# Nanobody mutations against a Spongiibacteraceae DUF4265 domain-containing protein

Target sequence: MSSDDFSATETRIELLAGIHPSNRQPIFEQVLVTPTDTEDQYKLLKSPLFVRGVAAQDVVSLQKASRGRFDVVSRSGVLALRVFFKSPDPDLETQLSAEMEKLGGSLDIQSERALAYSIHFGVGFSSIEGLISQWIGDKQVQWNYGNVYDPKTGEPLNWWQDMLNA

Starting nanobody binder, numbered sequentially along its chain: EVQLVESGGGLVQAGGSLRLSCAASGSISIILFMGWYRQAPGKQRVVVASIFFDGSTYYSNSVKGRFTISRDNAKNTVYLQMNSLKPEDTAVYYCWLMDFLDNEYWGQGTQVTVSS

Modelled complex:
Amino acid sequence: MSSDDFSATETRIELLAGIHPSNRQPIFEQVLVTPTDTEDQYKLLKSPLFVRGVAAQDVVSLQKASRGRFDVVSRSGVLALRVFFKSPDPDLETQLSAEMEKLGGSLDIQSERALAYSIHFGVGFSSIEGLISQWIGDKQVQWNYGNVYDPKTGEPLNWWQDMLNA
Amino acid sequence: EVQLVESGGGLVQAGGSLRLSCAASGSISIILFMGWYRQAPGKQRVVVASIFFDGSTYYSNSVKGRFTISRDNAKNTVYLQMNSLKPEDTAVYYCWLMDFLDNEYWGQGTQVTVSS
Repeated sequence: MSSDDFSATETRIELLAGIHPSNRQPIFEQVLVTPTDTEDQYKLLKSPLFVRGVAAQDVVSLQKASRGRFDVVSRSGVLALRVFFKSPDPDLETQLSAEMEKLGGSLDIQSERALAYSIHFGVGFSSIEGLISQWIGDKQVQWNYGNVYDPKTGEPLNWWQDMLNA
Repeated sequence: EVQLVESGGGLVQAGGSLRLSCAASGSISIILFMGWYRQAPGKQRVVVASIFFDGSTYYSNSVKGRFTISRDNAKNTVYLQMNSLKPEDTAVYYCWLMDFLDNEYWGQGTQVTVSS
């Protein structure tokens, strides 16, 4: 129906995930995106595992002079959740993914010891955190949001407040 | 409270081998980077090797091909296999970790002395 549904427009871009603390080189994450009508602006299809401050369906603008650096142009309301395992636990992955799906979330990235989920903030932070705490309560598995706190200051980004007031 | 327990240092003849290990204990978050730094007398602490969450490794040029870093994620333990040791490898070796919350942790150091 709509040209906006073309899967052939899917591509991967590199976004800056951080600076390697030992060799001081940039660390990049390949992120699945679609181009927008605006040059160098892309809509994320999946929430990243390591790139912070952004989630699926957000639109970013690439900075031309700085490989992988970006500005967030618009936010979708999706929360990025990252779950890290000390050791692989396939049964917990399956159970947690099923529970996230019940709340309308999706599993975006799956690796041997890490998962990235997308879930809309409208579900409610308390509901999401309540679900997570049932399954993740020790140092064998830990999680955080990818796009709720400023990685530099630790303060909330608060973009969801603007969406509630709109 | 995170504690890093280092072992494996000591005195060895040039050409010999040592294996360092460092286990993290206490209330530590999931670890993204594990590594080893060293400080020779009168010099600044410098990186030797590190290993990332996904297993990828970095080695300083002075140790490439001679040293091998590895990690045991279940035990929060990092290892440094040091082969073909040279007198210039003599230093205090420090275990270093960085967790997914960007907290850094350092060991107290273990002496490695390589005699000619």

All structures and outcomes here are computed rather than measured, and real binding may differ.

## I28→Y/S29→P/S50→Y

Problem: How does I28→Y/S29→P/S50→Y alter the way the starting binder is predicted to recognise the target?

Solution: Predicted recognition worsens greatly, so the starting design remains the parent, the best design so far. In its CDR1 loop, I28 grazes target K139 and Q142, and S29 hydrogen-bonds to target Q142. In CDR2, S50 hydrogen-bonds to target S22. The mutant cannot be placed reliably. Proline lacks serine's hydroxyl, and tyrosine may be too bulky at binder position 50.

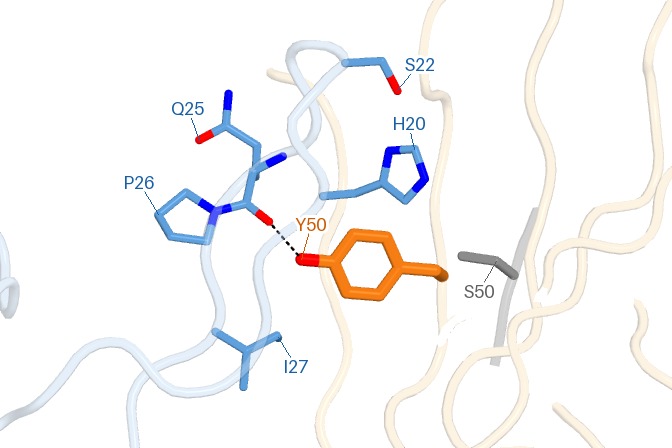
S50→Y near target H20, S22 and I27, with the old side chain gray, the new one orange and target residues blue. Only one of the repeated predictions is pictured each time, with dashes for its possible hydrogen bonds; a bond that most other predictions lack is treated as absent in the text.

## L32→V/S50→G/F53→K

Problem: Does L32→V/S50→G/F53→K improve predicted recognition of the target?

Solution: No, it worsens sharply, and the parent stays. Binder L32 has no stable contact, but F53 in CDR2 rests against target F84, R113 and A114, with its backbone hydrogen-bonded to R113. No dependable pose emerges for the mutant. Lysine would replace that ring with a positive charge beside an arginine, while glycine removes the hydroxyl that bonds to target S22.

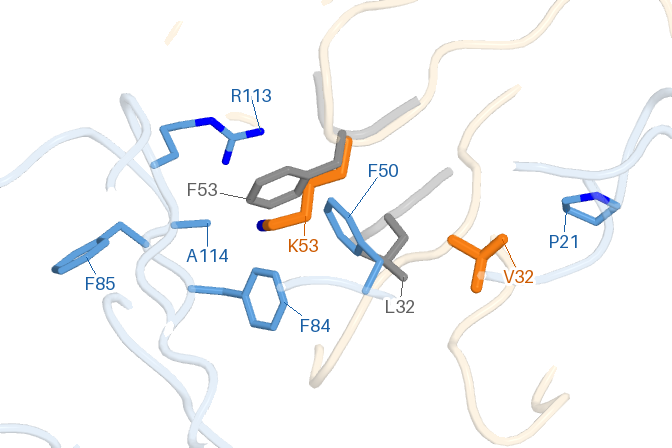
F53→K and L32→V overlaid on the parent's pose, near target F50, F84, R113 and A114.

## F52→G/D102→E

Problem: Is the F52→G/D102→E mutant predicted to bind worse than the parent?

Solution: Yes, it is worse and is set aside. Binder F52 lies against target F50, a contact glycine cannot keep. In CDR3, E102 preserves the salt bridge that D102 makes with target R52. Binder I30 also loses its backbone hydrogen bond to target Q142. Since the charge pair survives, the missing ring is the likelier cause, though neither mutation is tested alone.

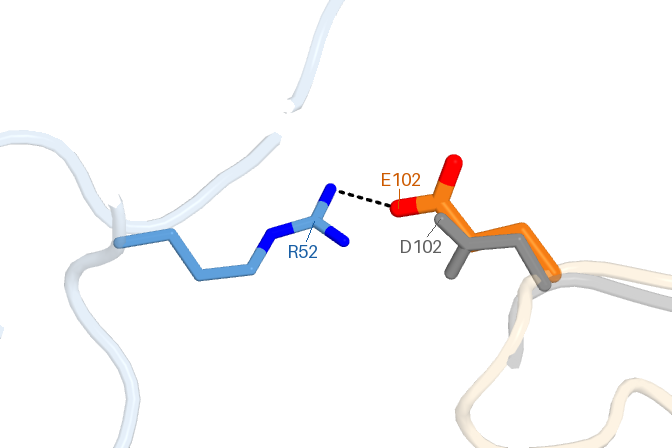
D102→E beside target R52.

## Y58→R/D102→H

Problem: Is Y58→R/D102→H favourable or unfavourable for predicted binding?

Solution: Strongly unfavourable, so the parent is retained. Binder Y58 in CDR2 leans on target N23, and D102 pairs with target R52. The mutant's position on the target is uncertain. Histidine cannot supply the negative charge for that salt bridge, and a flexible arginine may be a poor substitute for tyrosine's flat ring.

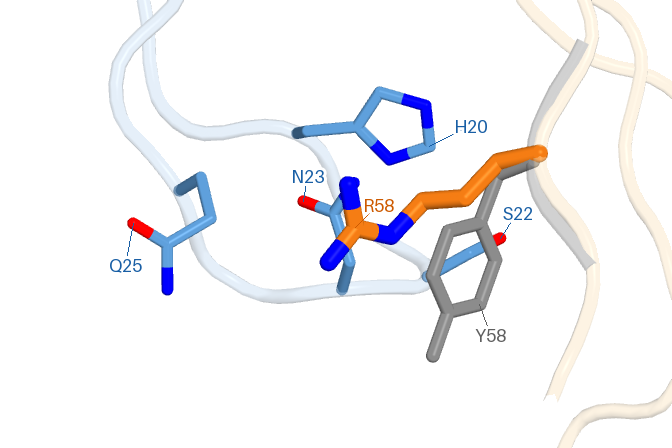
Y58→R overlaid on the parent's pose, near target S22 and N23.

## S29→R/F33→Y

Problem: What is the verdict on S29→R/F33→Y: a help, a hindrance or neither for predicted binding?

Solution: A help, and this mutant becomes the parent. In CDR1, R29 lies against target Q142, replacing serine's hydrogen bond with packing. Y33 keeps phenylalanine's contacts with target H20 and P21 but not I27. Elsewhere, binder Y58 gains contact with target S22, and the backbone of binder F100 hydrogen-bonds to target R82. Arginine's long chain may offer useful surface while tyrosine preserves the ring, but the credit belongs to the pair.

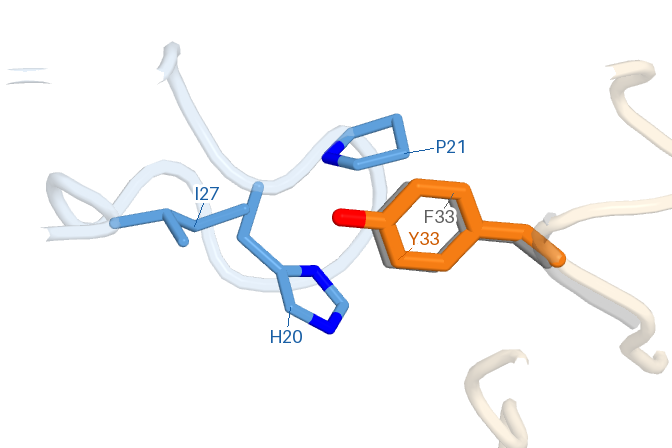
F33→Y beside target H20, P21 and I27.

## Y58→H/L101→F/D102→E

Problem: How does Y58→H/L101→F/D102→E change predicted recognition?

Solution: It worsens greatly, leaving the parent in place. There, binder Y58 touches target S22 and N23, L101 touches target N144, and D102 pairs with target R52. The mutant finds no reliable placement. Glutamate kept the salt bridge earlier, so suspicion falls more on the smaller ring at binder position 58 or the bulkier residue at 101.

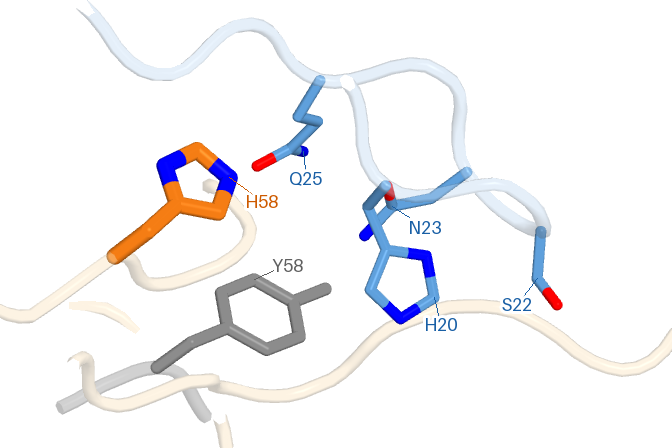
Y58→H near target S22 and N23.

## S27→E/F52→L/D102→V

Problem: Does S27→E/F52→L/D102→V confer better predicted recognition?

Solution: No, it is much worse, and the parent stands. Binder S27 only brushes target K139, whereas F52 meets target F50 and D102 binds target R52. How the mutant would sit is unresolved. Valine removes the salt bridge's acid and leucine removes an aromatic ring, losses that a glutamate near the target lysine apparently cannot offset.

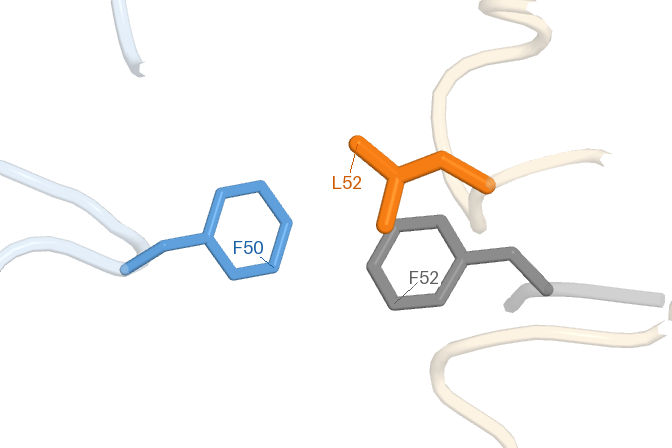
F52→L beside target F50.

## G26→A/S27→R/L101→S

Problem: Is the G26→A/S27→R/L101→S mutant expected to bind worse than the parent?

Solution: No, it is better and becomes the new parent. Binder A26 gives up glycine's backbone hydrogen bond to target K139 and just grazes target K86 and Q140. Binder R27 and S101 make no lasting contacts, losing those with target K139 and N144 respectively, and F100 loses its bond to target R82.

Binder I30, however, gains packing against target F85 and V141. The mutated side chains' own contacts do not explain the improvement, but a subtle shift in CDR1 may seat I30 more snugly.

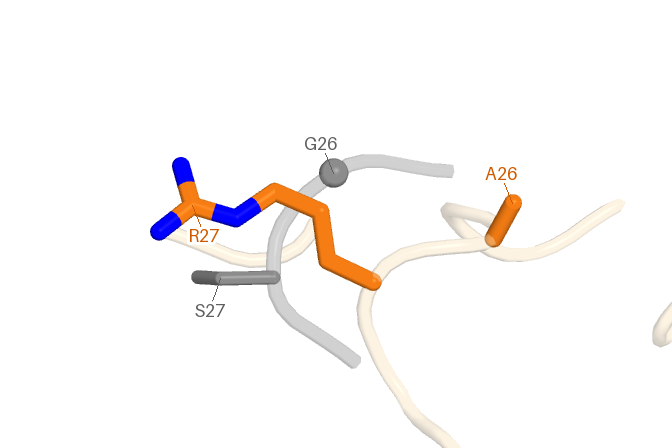
G26→A and S27→R, with the old binder overlaid on the new pose and no target residue close enough to draw.

## I30→V/L32→N

Problem: State whether I30→V/L32→N is predicted to be favourable or unfavourable for binding.

Solution: Very unfavourable; the parent is kept. Binder I30 nestles against target F84, F85, K86, V141 and Q142. The shorter valine loses K86 but keeps the rest, including the backbone bond to Q142. Neither L32 nor N32 steadily touches the target.

Binder R29 and F100 both lose target Q142, and F100 also leaves target W143 while gaining target F50. Either reduced bulk at 30 or a polar residue at 32 may unsettle the binder's loops.

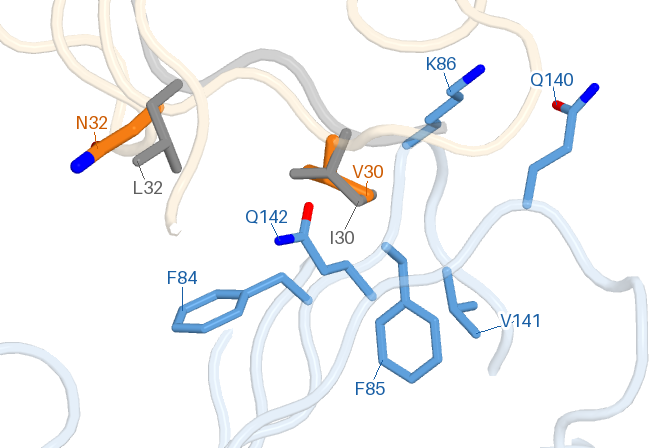
I30→V and L32→N near target F84, F85, K86, V141 and Q142.

## I30→E/Y58→W/D102→R

Problem: Is I30→E/Y58→W/D102→R a help, a hindrance or neither for modelled binding?

Solution: A large hindrance, so it is dropped. No convincing pose is found. Glutamate would put a charge where binder I30 meets target F84, F85 and V141, a largely nonpolar patch. Tryptophan enlarges the ring beside target N23, and arginine at binder position 102 would face target R52, turning attraction into likely repulsion.

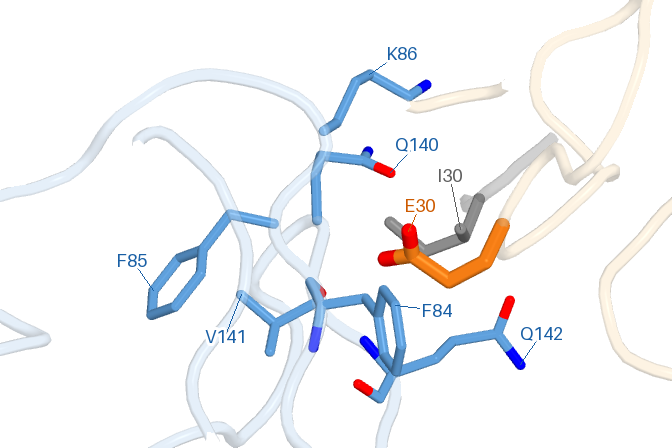
I30→E overlaid on the parent's pose, near target F84, F85, K86, V141 and Q142.

## Y33→H/Y58→S/D102→W

Problem: How does Y33→H/Y58→S/D102→W affect predicted recognition?

Solution: Recognition worsens markedly, and the parent remains. Binder Y33 rests on target H20 and P21, but H33 only skims target H20 and I27. Binder S58 loses tyrosine's contact with target N23. W102 trades the salt bridge for packing against target A17, G18, I27 and R52.

Binder F52 gains target I27, and F53 gains target F50 and A114. Meanwhile, binder I30 loses target V141, S50 its bond to target S22, and framework N73 its contact with target R113. The new packing seems not to repay the interactions it displaces.

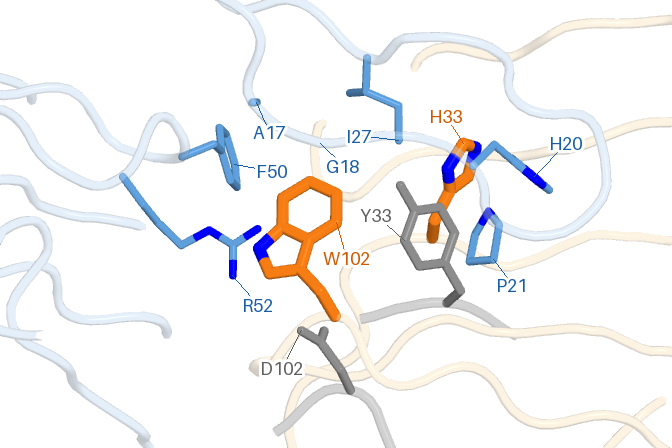
D102→W and Y33→H near target A17, G18, H20, P21, I27 and R52.

## F53→W/F100→W

Problem: Does F53→W/F100→W improve recognition in the prediction?

Solution: No, it worsens greatly, and the parent is unchanged. Binder F53 contacts target F84 and R113, while F100 in CDR3 lies against target F84, Q142, W143 and N144. The mutant has no trustworthy pose. Both replacements are aromatic, so the larger rings may simply fail to fit around target F84 at one or both sites.

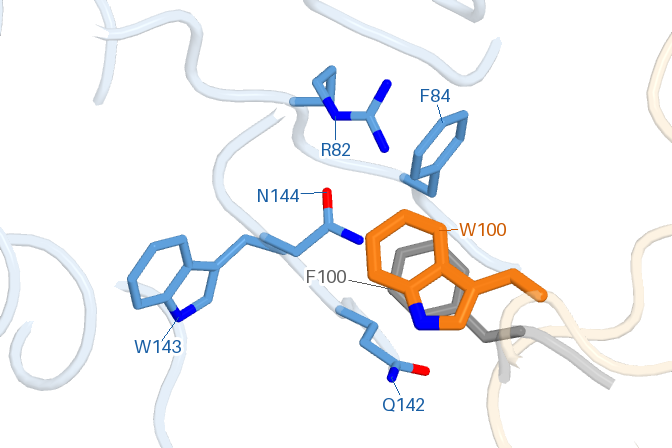
F100→W near target F84, Q142, W143 and N144.

## F52→R/W96→H/F100→P

Problem: Is the F52→R/W96→H/F100→P mutant a worse predicted binder than the parent?

Solution: Yes, far worse, and it is discarded. Binder R52 loses phenylalanine's contact with target F50 and merely grazes target H20 and I27. In CDR3, H96 only brushes target P21, which tryptophan packs against. P100 keeps target F84 and Q142 but loses W143 and N144.

Binder L32 now touches target F84, Y37 hydrogen-bonds to the backbone of target P21, and V47 meets target S22, while I30 loses its backbone bond to target Q142. These gains apparently cannot replace the broad aromatic surfaces.

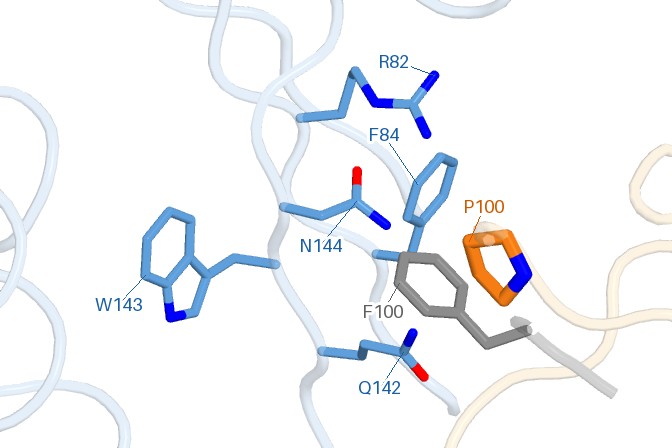
F100→P near target F84, Q142, W143 and N144.

## R29→S/Y33→F

Problem: Is R29→S/Y33→F expected to be favourable or unfavourable for binding?

Solution: Unfavourable, so the parent keeps R29 and Y33. Binder R29 hydrogen-bonds to the backbone of target K139 and lies against target Q142. Serine keeps the former bond, packs against K139 and hydrogen-bonds to Q142. Binder F33 touches target H20 and P21, as tyrosine does.

Binder N73 gains a hydrogen bond to target R113, but I30 loses both target V141 and its backbone bond to target Q142. This reversal supports the earlier benefit of the pair, which may work indirectly by positioning I30.

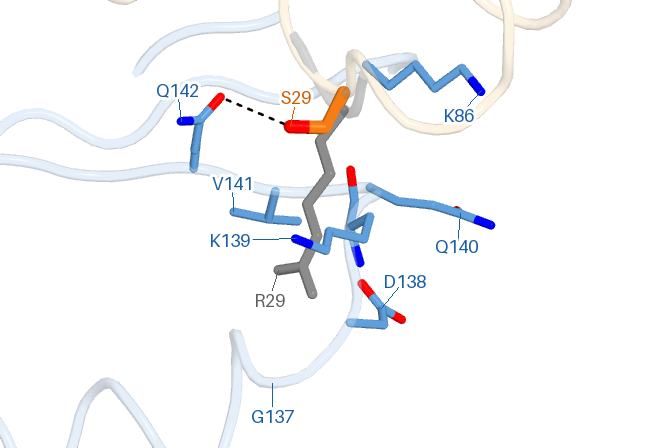
R29→S near target K139, V141 and Q142.

## F53→A/F100→Q

Problem: Does F53→A/F100→Q help predicted binding, hinder it or do neither?

Solution: It hinders it greatly, and the parent carries on. The mutant cannot be positioned with confidence. Alanine removes the ring against target F84 and R113, and glutamine puts a polar amide where a ring meets target F84 and W143. With both enlargement and removal faring badly, phenylalanine's shape probably matters in at least one of these places.

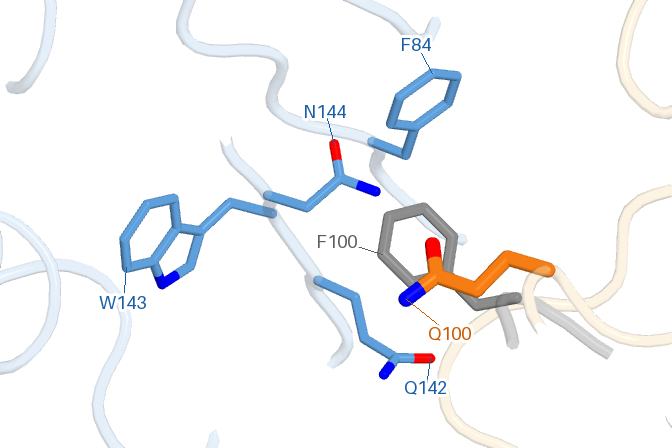
F100→Q overlaid on the parent's pose, near target F84, Q142, W143 and N144.

## R29→G/I30→N/F100→W

Problem: How does R29→G/I30→N/F100→W alter predicted recognition?

Solution: It worsens severely, so the parent is retained. All the mutated binder residues contact target Q142 in the parent, and the mutant yields no reliable pose. Glycine removes the side chain that reaches target K139, asparagine brings polarity to the patch at target F84, F85 and V141, and tryptophan may crowd target W143.

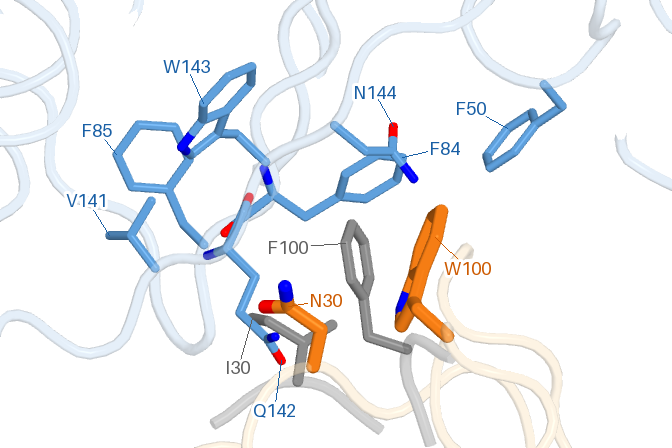
F100→W and I30→N overlaid on the parent's pose, near target F84, F85, V141, Q142 and W143.

## F53→S/M98→I

Problem: Does F53→S/M98→I confer improved predicted recognition?

Solution: No, it is far worse, and the parent stays. Binder F53 rests on target F84 and R113, and M98 in CDR3 rests on target P21. The mutant's placement is uncertain. Serine offers little packing surface, and branched isoleucine may not reach the proline as flexible methionine does.

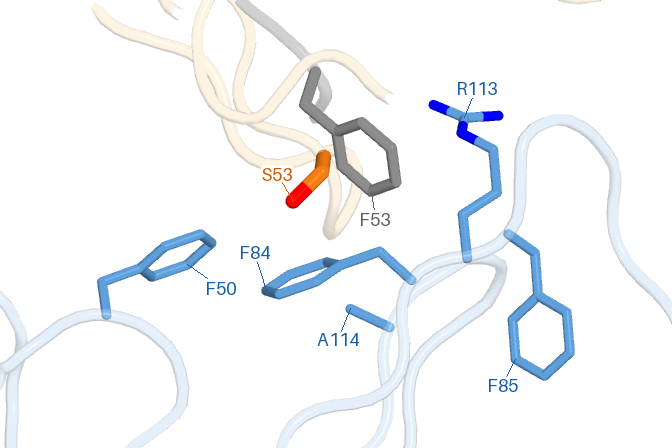
F53→S near target F84, R113 and A114.

## What this target wants from a binder

The best design carries G26→A/S27→R/S29→R/F33→Y/L101→S. It is predicted to bind far better than the start, with moderate confidence in its interface.

Final sequence: EVQLVESGGGLVQAGGSLRLSCAASARIRIILYMGWYRQAPGKQRVVVASIFFDGSTYYSNSVKGRFTISRDNAKNTVYLQMNSLKPEDTAVYYCWLMDFSDNEYWGQGTQVTVSS

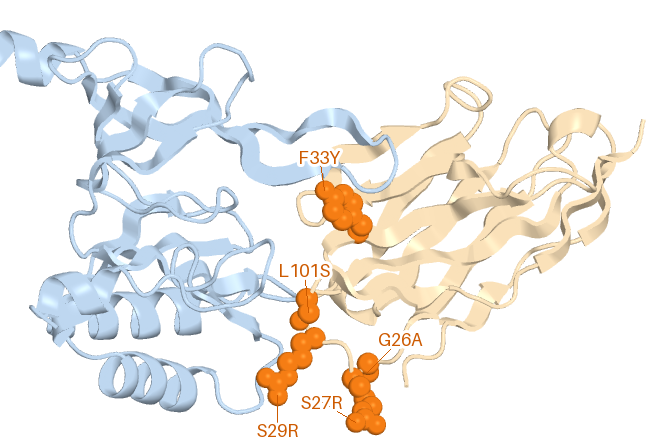
The final complex, with the target pale blue, the binder pale orange and side chains that differ from the start as orange spheres.

The predictions favor nonpolar packing around target F84: isoleucine at binder position 30, reaching target F85 and V141, and phenylalanines at 53 and 100, reaching target R113 and W143 respectively. Around target P21, they favor keeping binder Y33, W96 and M98. Nearby, binder F52 supplies a ring for target F50, and Y58 one for target N23.

The favored polar partners are a small hydroxyl at binder position 50 for target S22, aspartate at 102 for target R52, and arginine at 29, paired with Y33, along target K139 and Q142. Binder positions 26, 27 and 101 tolerate change and make little contact in the best design.

Every mutant combines mutations, so preferences at single positions are inferences. With that caution, the predictions argue against shrinking binder I30 or making it polar, enlarging or removing the rings at 53 and 100, and giving up the negative charge at 102.